User: The target is a HIRAN domain protein from Streptococcus.

Target sequence: MSIFNFWKPKQKPFECQPKKDDAFDDANLIYKTVTGIVGMKYRKKNARKALNLLELNDGETDDVELMREPTNPHDHLAIKVYLFGIFVGYIPRREMRELRRIIQKENIIIKATAMVGFPIDENEFDFALFIKIYSK

Starting minibinder: QDEDEEEEEEEYKELVALFLAVYDAFNAREDKNSKKFRKVKRAALRKFFKYLRKFREEEDEEEELQ

Every structure and outcome here is computed, and nothing has been measured.

The first design is D24→H/F49→H. In the binder's first helix, D24 forms salt bridges with target K32 and K132. In its second, F49 lies against target V34, T35, G36, F118, D126, F127 and A128. What happens?

Reply: The pair is predicted to destabilize the complex severely, and the binder finds no reliable placement. Histidine lacks aspartate's negative charge and is more polar than phenylalanine, so either mutation could be responsible. The starting sequence remains the template.

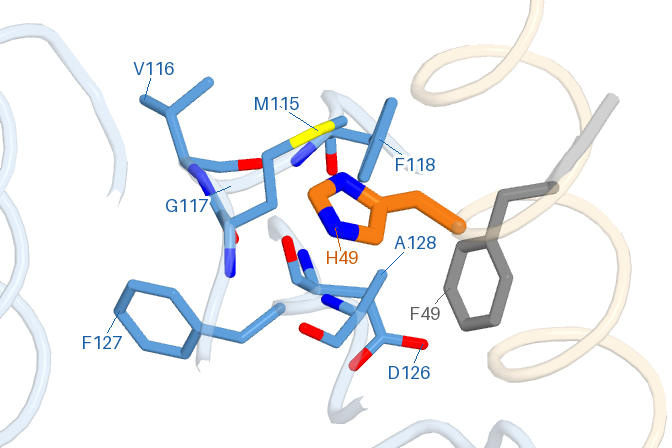
F49→H, overlaid on the earlier pose near target F118, D126 and A128, with the old side chain gray, the new one orange and target residues blue. These views use one predicted model apiece and draw its polar contacts as dashes; only those that persist from model to model count as bonds in the text.

User: What about V16→G? This first-helix valine only grazes target T33 and V34.

Reply: It is expected to hurt. Glycine keeps a faint contact with target V34, but the binder moves and its F49 loses target T35 and F118. Glycine favors helices poorly, which may matter more than valine's light contact. The template stays.

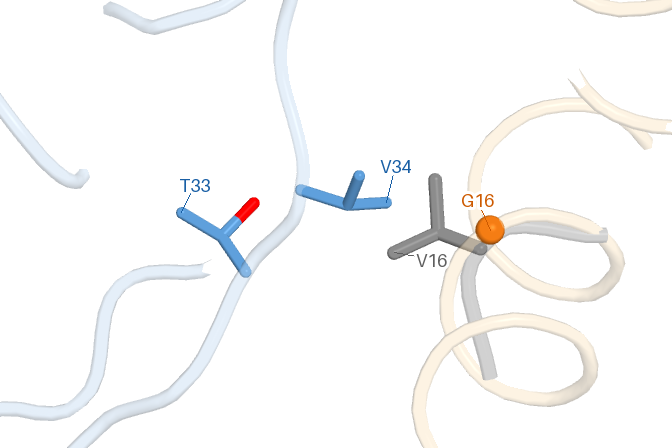
V16→G beside target T33 and V34.

User: And R38→A? In the second helix, R38 rests against target D58 and forms a salt bridge with it.

Reply: Predicted affinity falls sharply, with no trustworthy bound arrangement, so the mutation is dropped. Alanine has neither the reach nor the charge to pair with target D58, which suggests that this pairing helps anchor the binder.

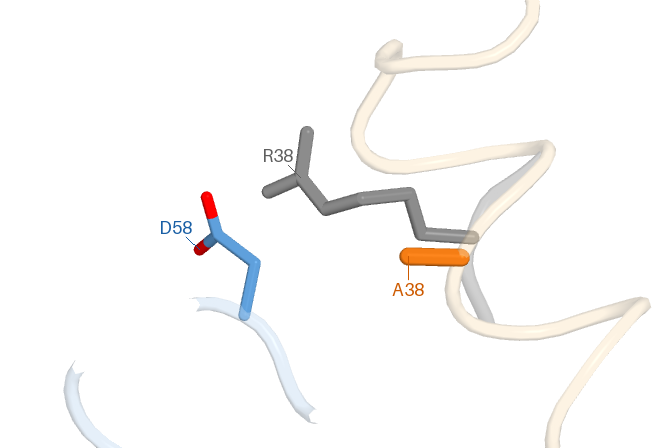
R38→A, overlaid on the earlier pose near target D58.

User: What does R38→Y do in place of that same arginine facing target D58?

Reply: This too is computed to be very unfavorable, and the placement is again uncertain. Tyrosine is large and can donate a hydrogen bond, but it is uncharged, so bulk apparently cannot substitute for arginine on this acidic patch. The template keeps R38.

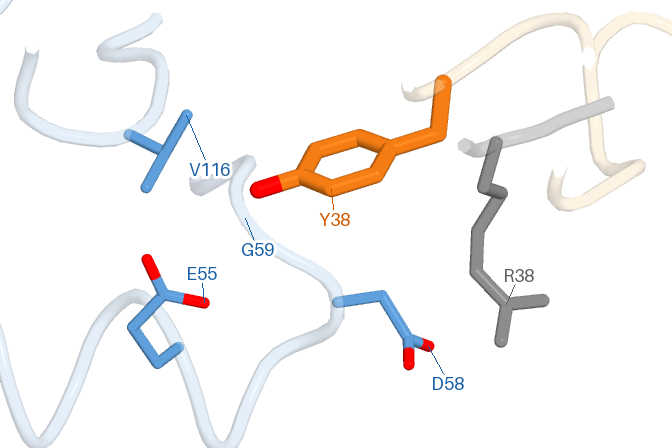
R38→Y with target E55, D58, G59 and V116.

User: Next is R56→M, in the binder's tail after the second helix, where arginine leans on target E95.

Reply: The modelled interaction is essentially unchanged, and the template stays. Methionine settles against target T35 and G36 as the binder repositions, while binder F49 loses target F118 and binder R53 loses target I120. The gains and losses may cancel.

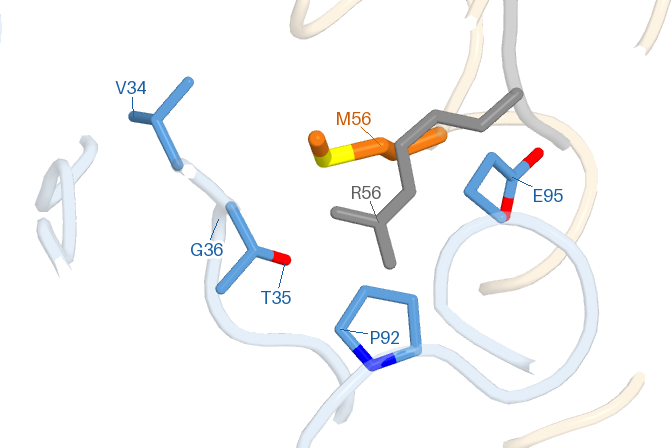
R56→M near target T35, G36 and E95, with the old binder overlaid on the new pose.

User: How does F19→L fare? This first-helix phenylalanine contacts target V34 and F130.

Reply: It is predicted to stabilize the complex and becomes the template. Leucine keeps target V34 but gives up F130, and binder F49 loses target D126. Those losses don't explain the gain. Perhaps a smaller hydrophobic side chain that favors helices sits more comfortably against the target strand.

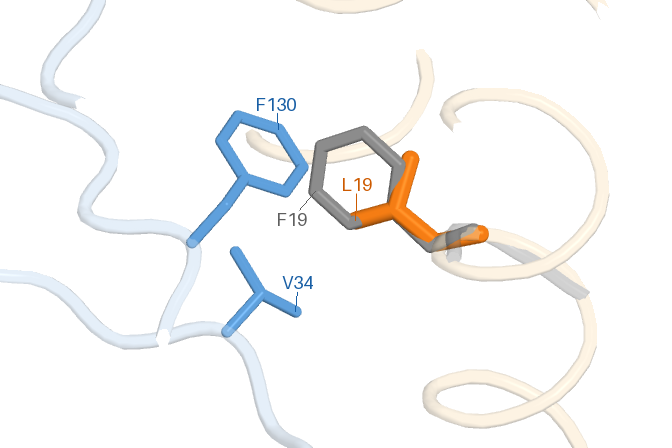
F19→L with target V34 and F130.

User: Now Y23→F/R38→K. In the first helix, Y23 hydrogen-bonds to target E60 and touches M115 and F130. R38 lies against target D58, pairs with E60 and hydrogen-bonds to the N57 backbone.

Reply: The modelled interaction gets weaker, so neither is kept. Phenylalanine retains target M115 and F130 but has no hydroxyl to bond with, and lysine only brushes target D58. Binder Y12 and L20 gain contacts, while binder D24 loses its bridge to target K132. Both mutations remove polar links, and either could account for the decline.

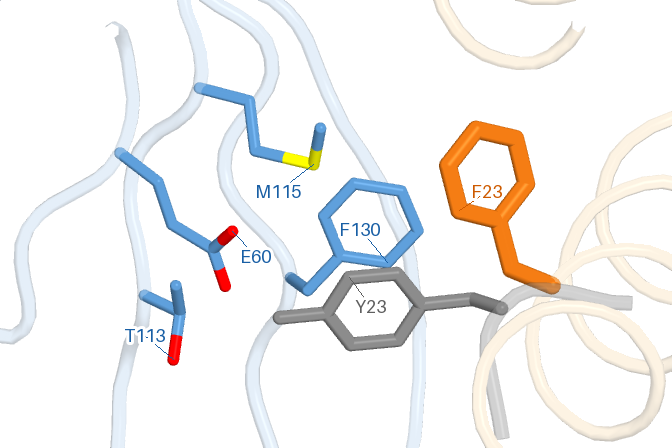
Y23→F with target E60, T113, M115 and F130.

User: What about R46→M/E63→K? R46, in the second helix, rests on target F118, while E63 in the tail has no lasting target contact.

Reply: Predicted affinity rises, and both mutations join L19 in the template. M46 nestles against target M115, V116, G117 and A128, whereas K63 just skims target H74. Binder R42 and L65 also gain hydrogen bonds, to the target V116 backbone and target R43 respectively. A flexible, nonpolar methionine plausibly suits that hydrophobic patch, though its effect can't be separated from the lysine's.

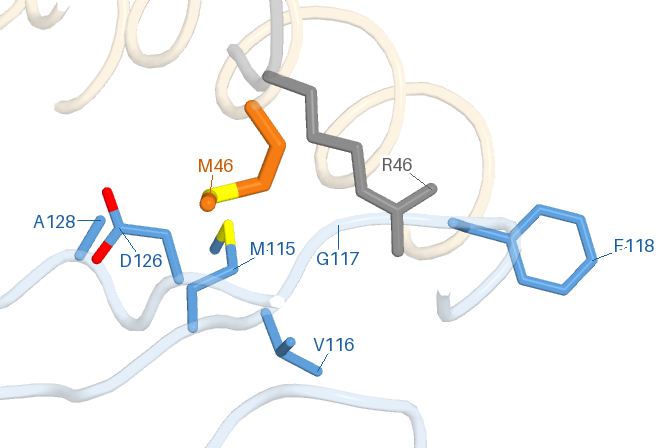
R46→M with target M115, V116, G117, F118 and A128.

User: And R42→F? This second-helix arginine forms a salt bridge with target E55, hydrogen-bonds to the V116 and G117 backbone, and lies along G59, M115, V116 and F118.

Reply: That is expected to hurt badly and is not kept. The ring touches only target G59 and M115, and cannot make arginine's salt bridge or hydrogen bonds. Nearby contacts rearrange, with binder M46 losing target M115. The site seems to need polar bonding as well as packing.

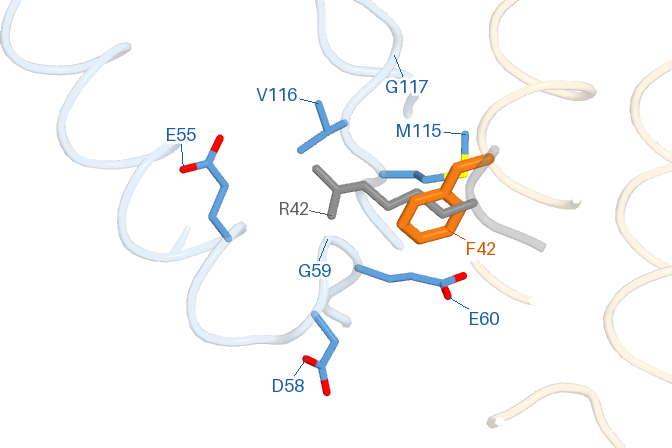
R42→F with target E55, G59, M115, V116 and G117.

User: Next is L45→I/M46→R, in the second helix. L45 touches target M115 and F130, and M46 covers target M115, V116, G117 and A128.

Reply: The combination is computed to be unfavorable, leaving the template as it is. Isoleucine keeps leucine's partners, but arginine trades methionine's patch for target F118. The binder shifts, its R38 loses target N57 and D58, and its R42 loses the bond to target V116. This fits a preference for methionine at 46, although isoleucine's branching could also disturb the helix.

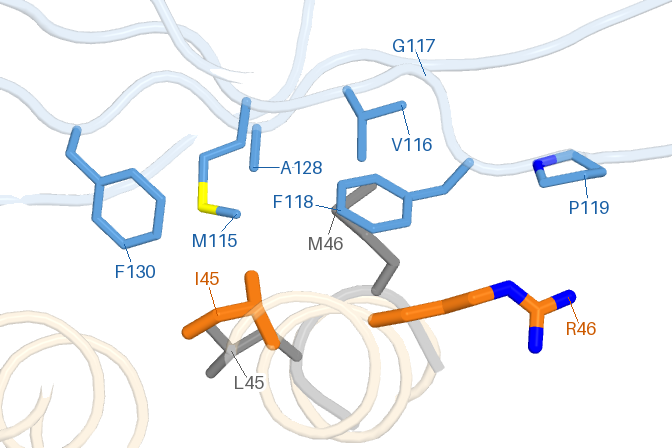
L45→I/M46→R with target M115, V116, F118, A128 and F130.

User: What does V16→I/L19→Q do? In the first helix, V16 lightly touches target T33 and V34, and L19 sits against target V34.

Reply: The modelled interaction gets much weaker, and both are discarded. Glutamine hydrogen-bonds to the target V34 backbone, while isoleucine grazes target E95. The binder is displaced, with its L20 leaving target T33 and V34 and its Y23 losing a bond to target T113. A polar residue at 19 may upset the hydrophobic packing, but the larger residue at 16 could contribute.

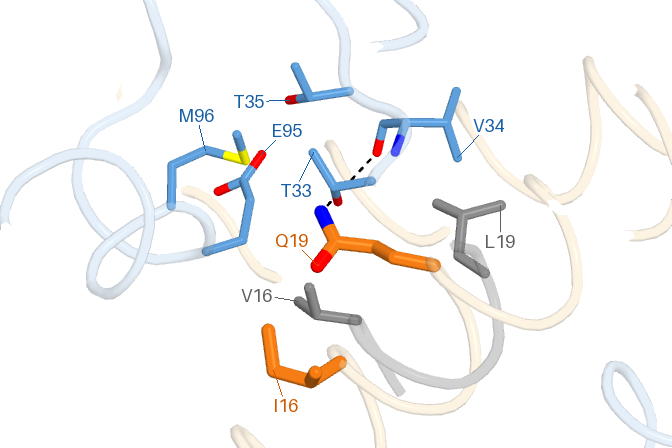
V16→I/L19→Q near target T33, V34 and E95, with the old binder overlaid on the new pose.

User: What about Y23→F alone? In this template, the tyrosine hydrogen-bonds to target T113 and rests against F130.

Reply: Predicted affinity falls steeply, so tyrosine stays. The ring contacts target M115 and F130, but the binder slides, its D24 loses target K132, and its R38 loses target N57 and E60. Since only a hydroxyl is removed, that group probably helps hold the binder in register.

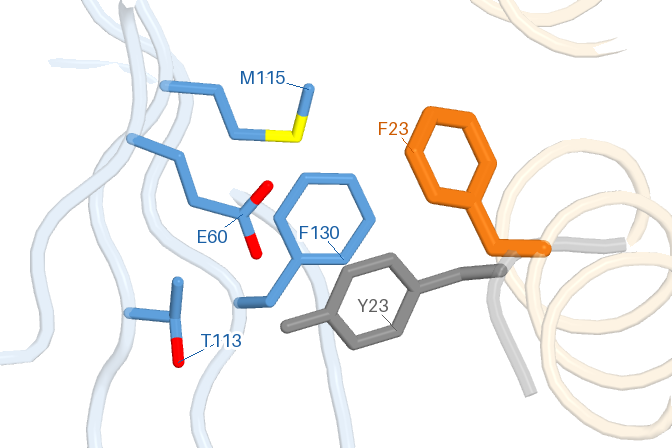
Y23→F with target E60, T113, M115 and F130.

User: Then F26→H/R56→V? F26, in the first helix, makes no consistent target contact, and R56 in the tail touches target E95.

Reply: Together they are predicted to destabilize the complex greatly, and the template stands. H26 also stays clear of the target, while V56 meets target P92. The binder reorients, its R42 losing target G59 and its L65 losing target R43. Methionine was tolerated at 56, so lost charge alone is an unlikely explanation. F26 may support the binder's own fold, or valine may fit poorly.

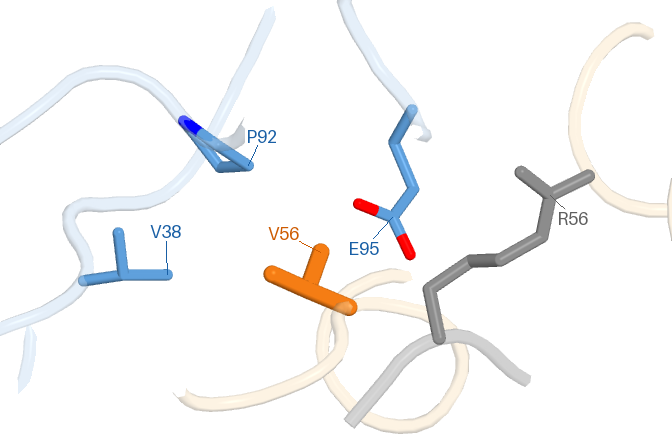
R56→V with target V38, P92 and E95.

User: How about Y12→R/M46→R? Y12, in the first helix, only brushes target E95, and M46 lies on target M115, V116, G117 and A128.

Reply: This is computed to be strongly unfavorable and is set aside. R12 gets no better grip on target E95, and R46 again turns to target F118. As the binder moves, its R38 and R42 lose backbone hydrogen bonds to target N57 and V116, and its E64 loses a salt bridge to target R93. Those backbone bonds also vanished with L45→I/M46→R, which casts suspicion on R46 without clearing R12.

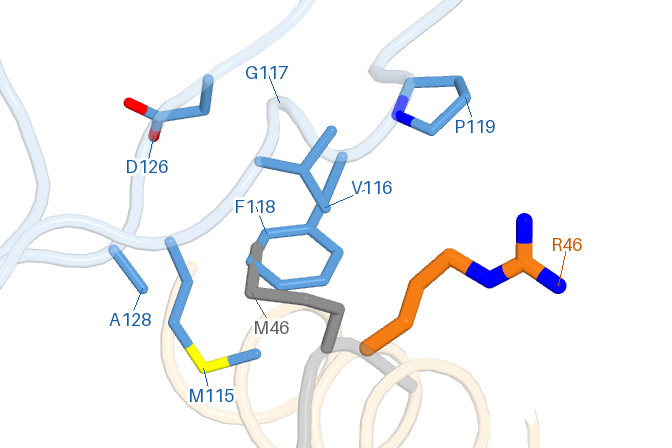
M46→R with target M115, V116, G117, F118 and A128.

User: And Y12→R/E30→K? Y12 has that faint contact with target E95, and E30, in the loop between the helices, hydrogen-bonds to target Q17.

Reply: The pair is expected to hurt, so the template holds. R12 still only skims target E95, and K30 has no stable partner. The binder changes position, its M46 exchanging target V116 for F118 and its L65 losing target R43. The lost hydrogen bond and the lost aromatic ring are both possible causes.

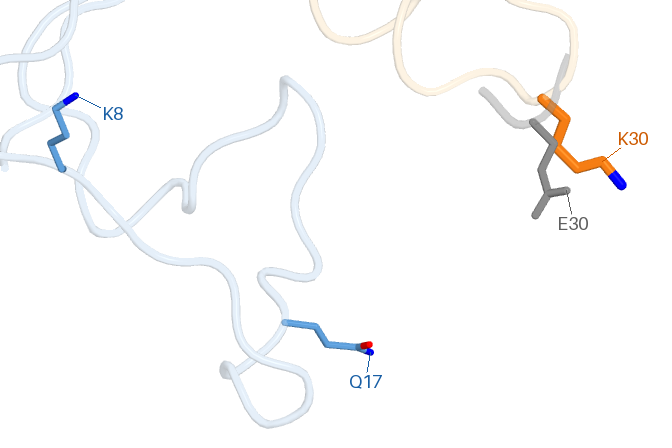
E30→K with target K8 and Q17.

User: What happens with F49→H/R56→K? F49 now lies against target V34, T35, G36 and A128, and R56 against target E95.

Reply: The modelled interaction weakens drastically, and neither is adopted. Lysine keeps target E95. Histidine hydrogen-bonds to target D126 and touches A128, but leaves the V34 to G36 stretch, and binder R38, R42 and M46 lose contacts too. The new bond probably cannot repay the lost nonpolar packing, although F49→H never appears alone.

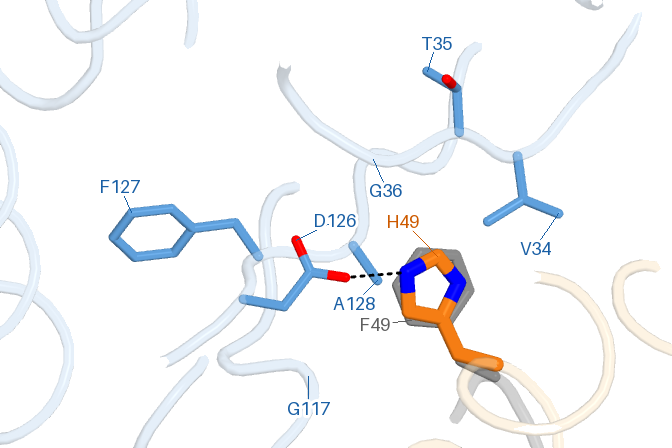
F49→H with target V34, T35, G36, D126 and A128.

User: What about E30→K by itself, replacing the loop glutamate that bonds to target Q17?

Reply: Predicted affinity holds about steady, and the template keeps E30. Lysine makes no persistent contact, so the bond to target Q17 appears dispensable. That points to Y12→R as the likelier cost in Y12→R/E30→K, though tyrosine's slight contact doesn't explain why.

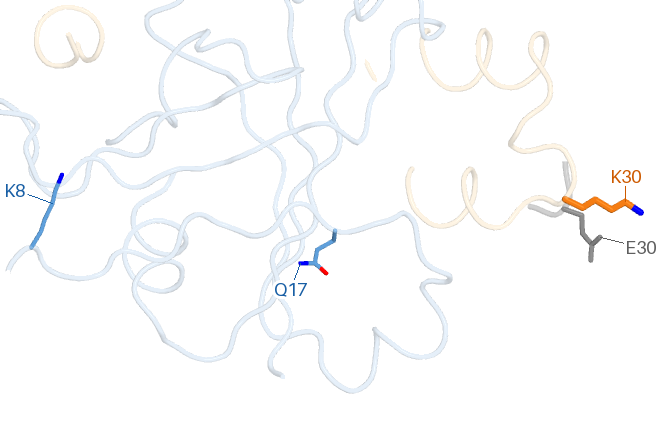
E30→K with target K8 and Q17.

User: Which design is best overall, and what does this target want?

Reply: The best carries F19→L/R46→M/E63→K. It has a confidently modelled interface and is predicted to bind far better than the start.

Final sequence: QDEDEEEEEEEYKELVALLLAVYDAFNAREDKNSKKFRKVKRAALMKFFKYLRKFREEEDEEKELQ

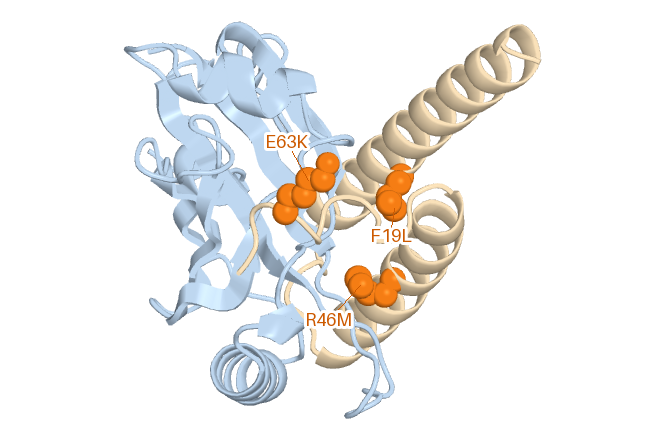
The final complex, with the target pale blue, the binder pale orange and the side chains that differ from the start as orange spheres.

The predictions favor a hydrophobic center with precise polar links around it. Binder L19, L20, L45, M46 and F49 cover the target surface around V34, M115, A128 and F130. Leucine is preferred to phenylalanine at 19, while the case for methionine at 46 and phenylalanine at 49 rests on paired mutations.

The clearest polar preferences are arginine at binder 38 and 42, facing target E55, D58, E60 and nearby backbone, and tyrosine at 23, whose hydroxyl reaches target T113. Binder D24 pairs with target K32 and K132, and binder K41 with target E60, though neither is tested alone. Positions 30 and 56 each tolerate at least one substitution.

The predictions argue against uncharged replacements for R38 or R42, removing the Y23 hydroxyl, and glycine at 16. Less directly, they also discourage arginine at 12 and polar or charged side chains at 19, 46 and 49.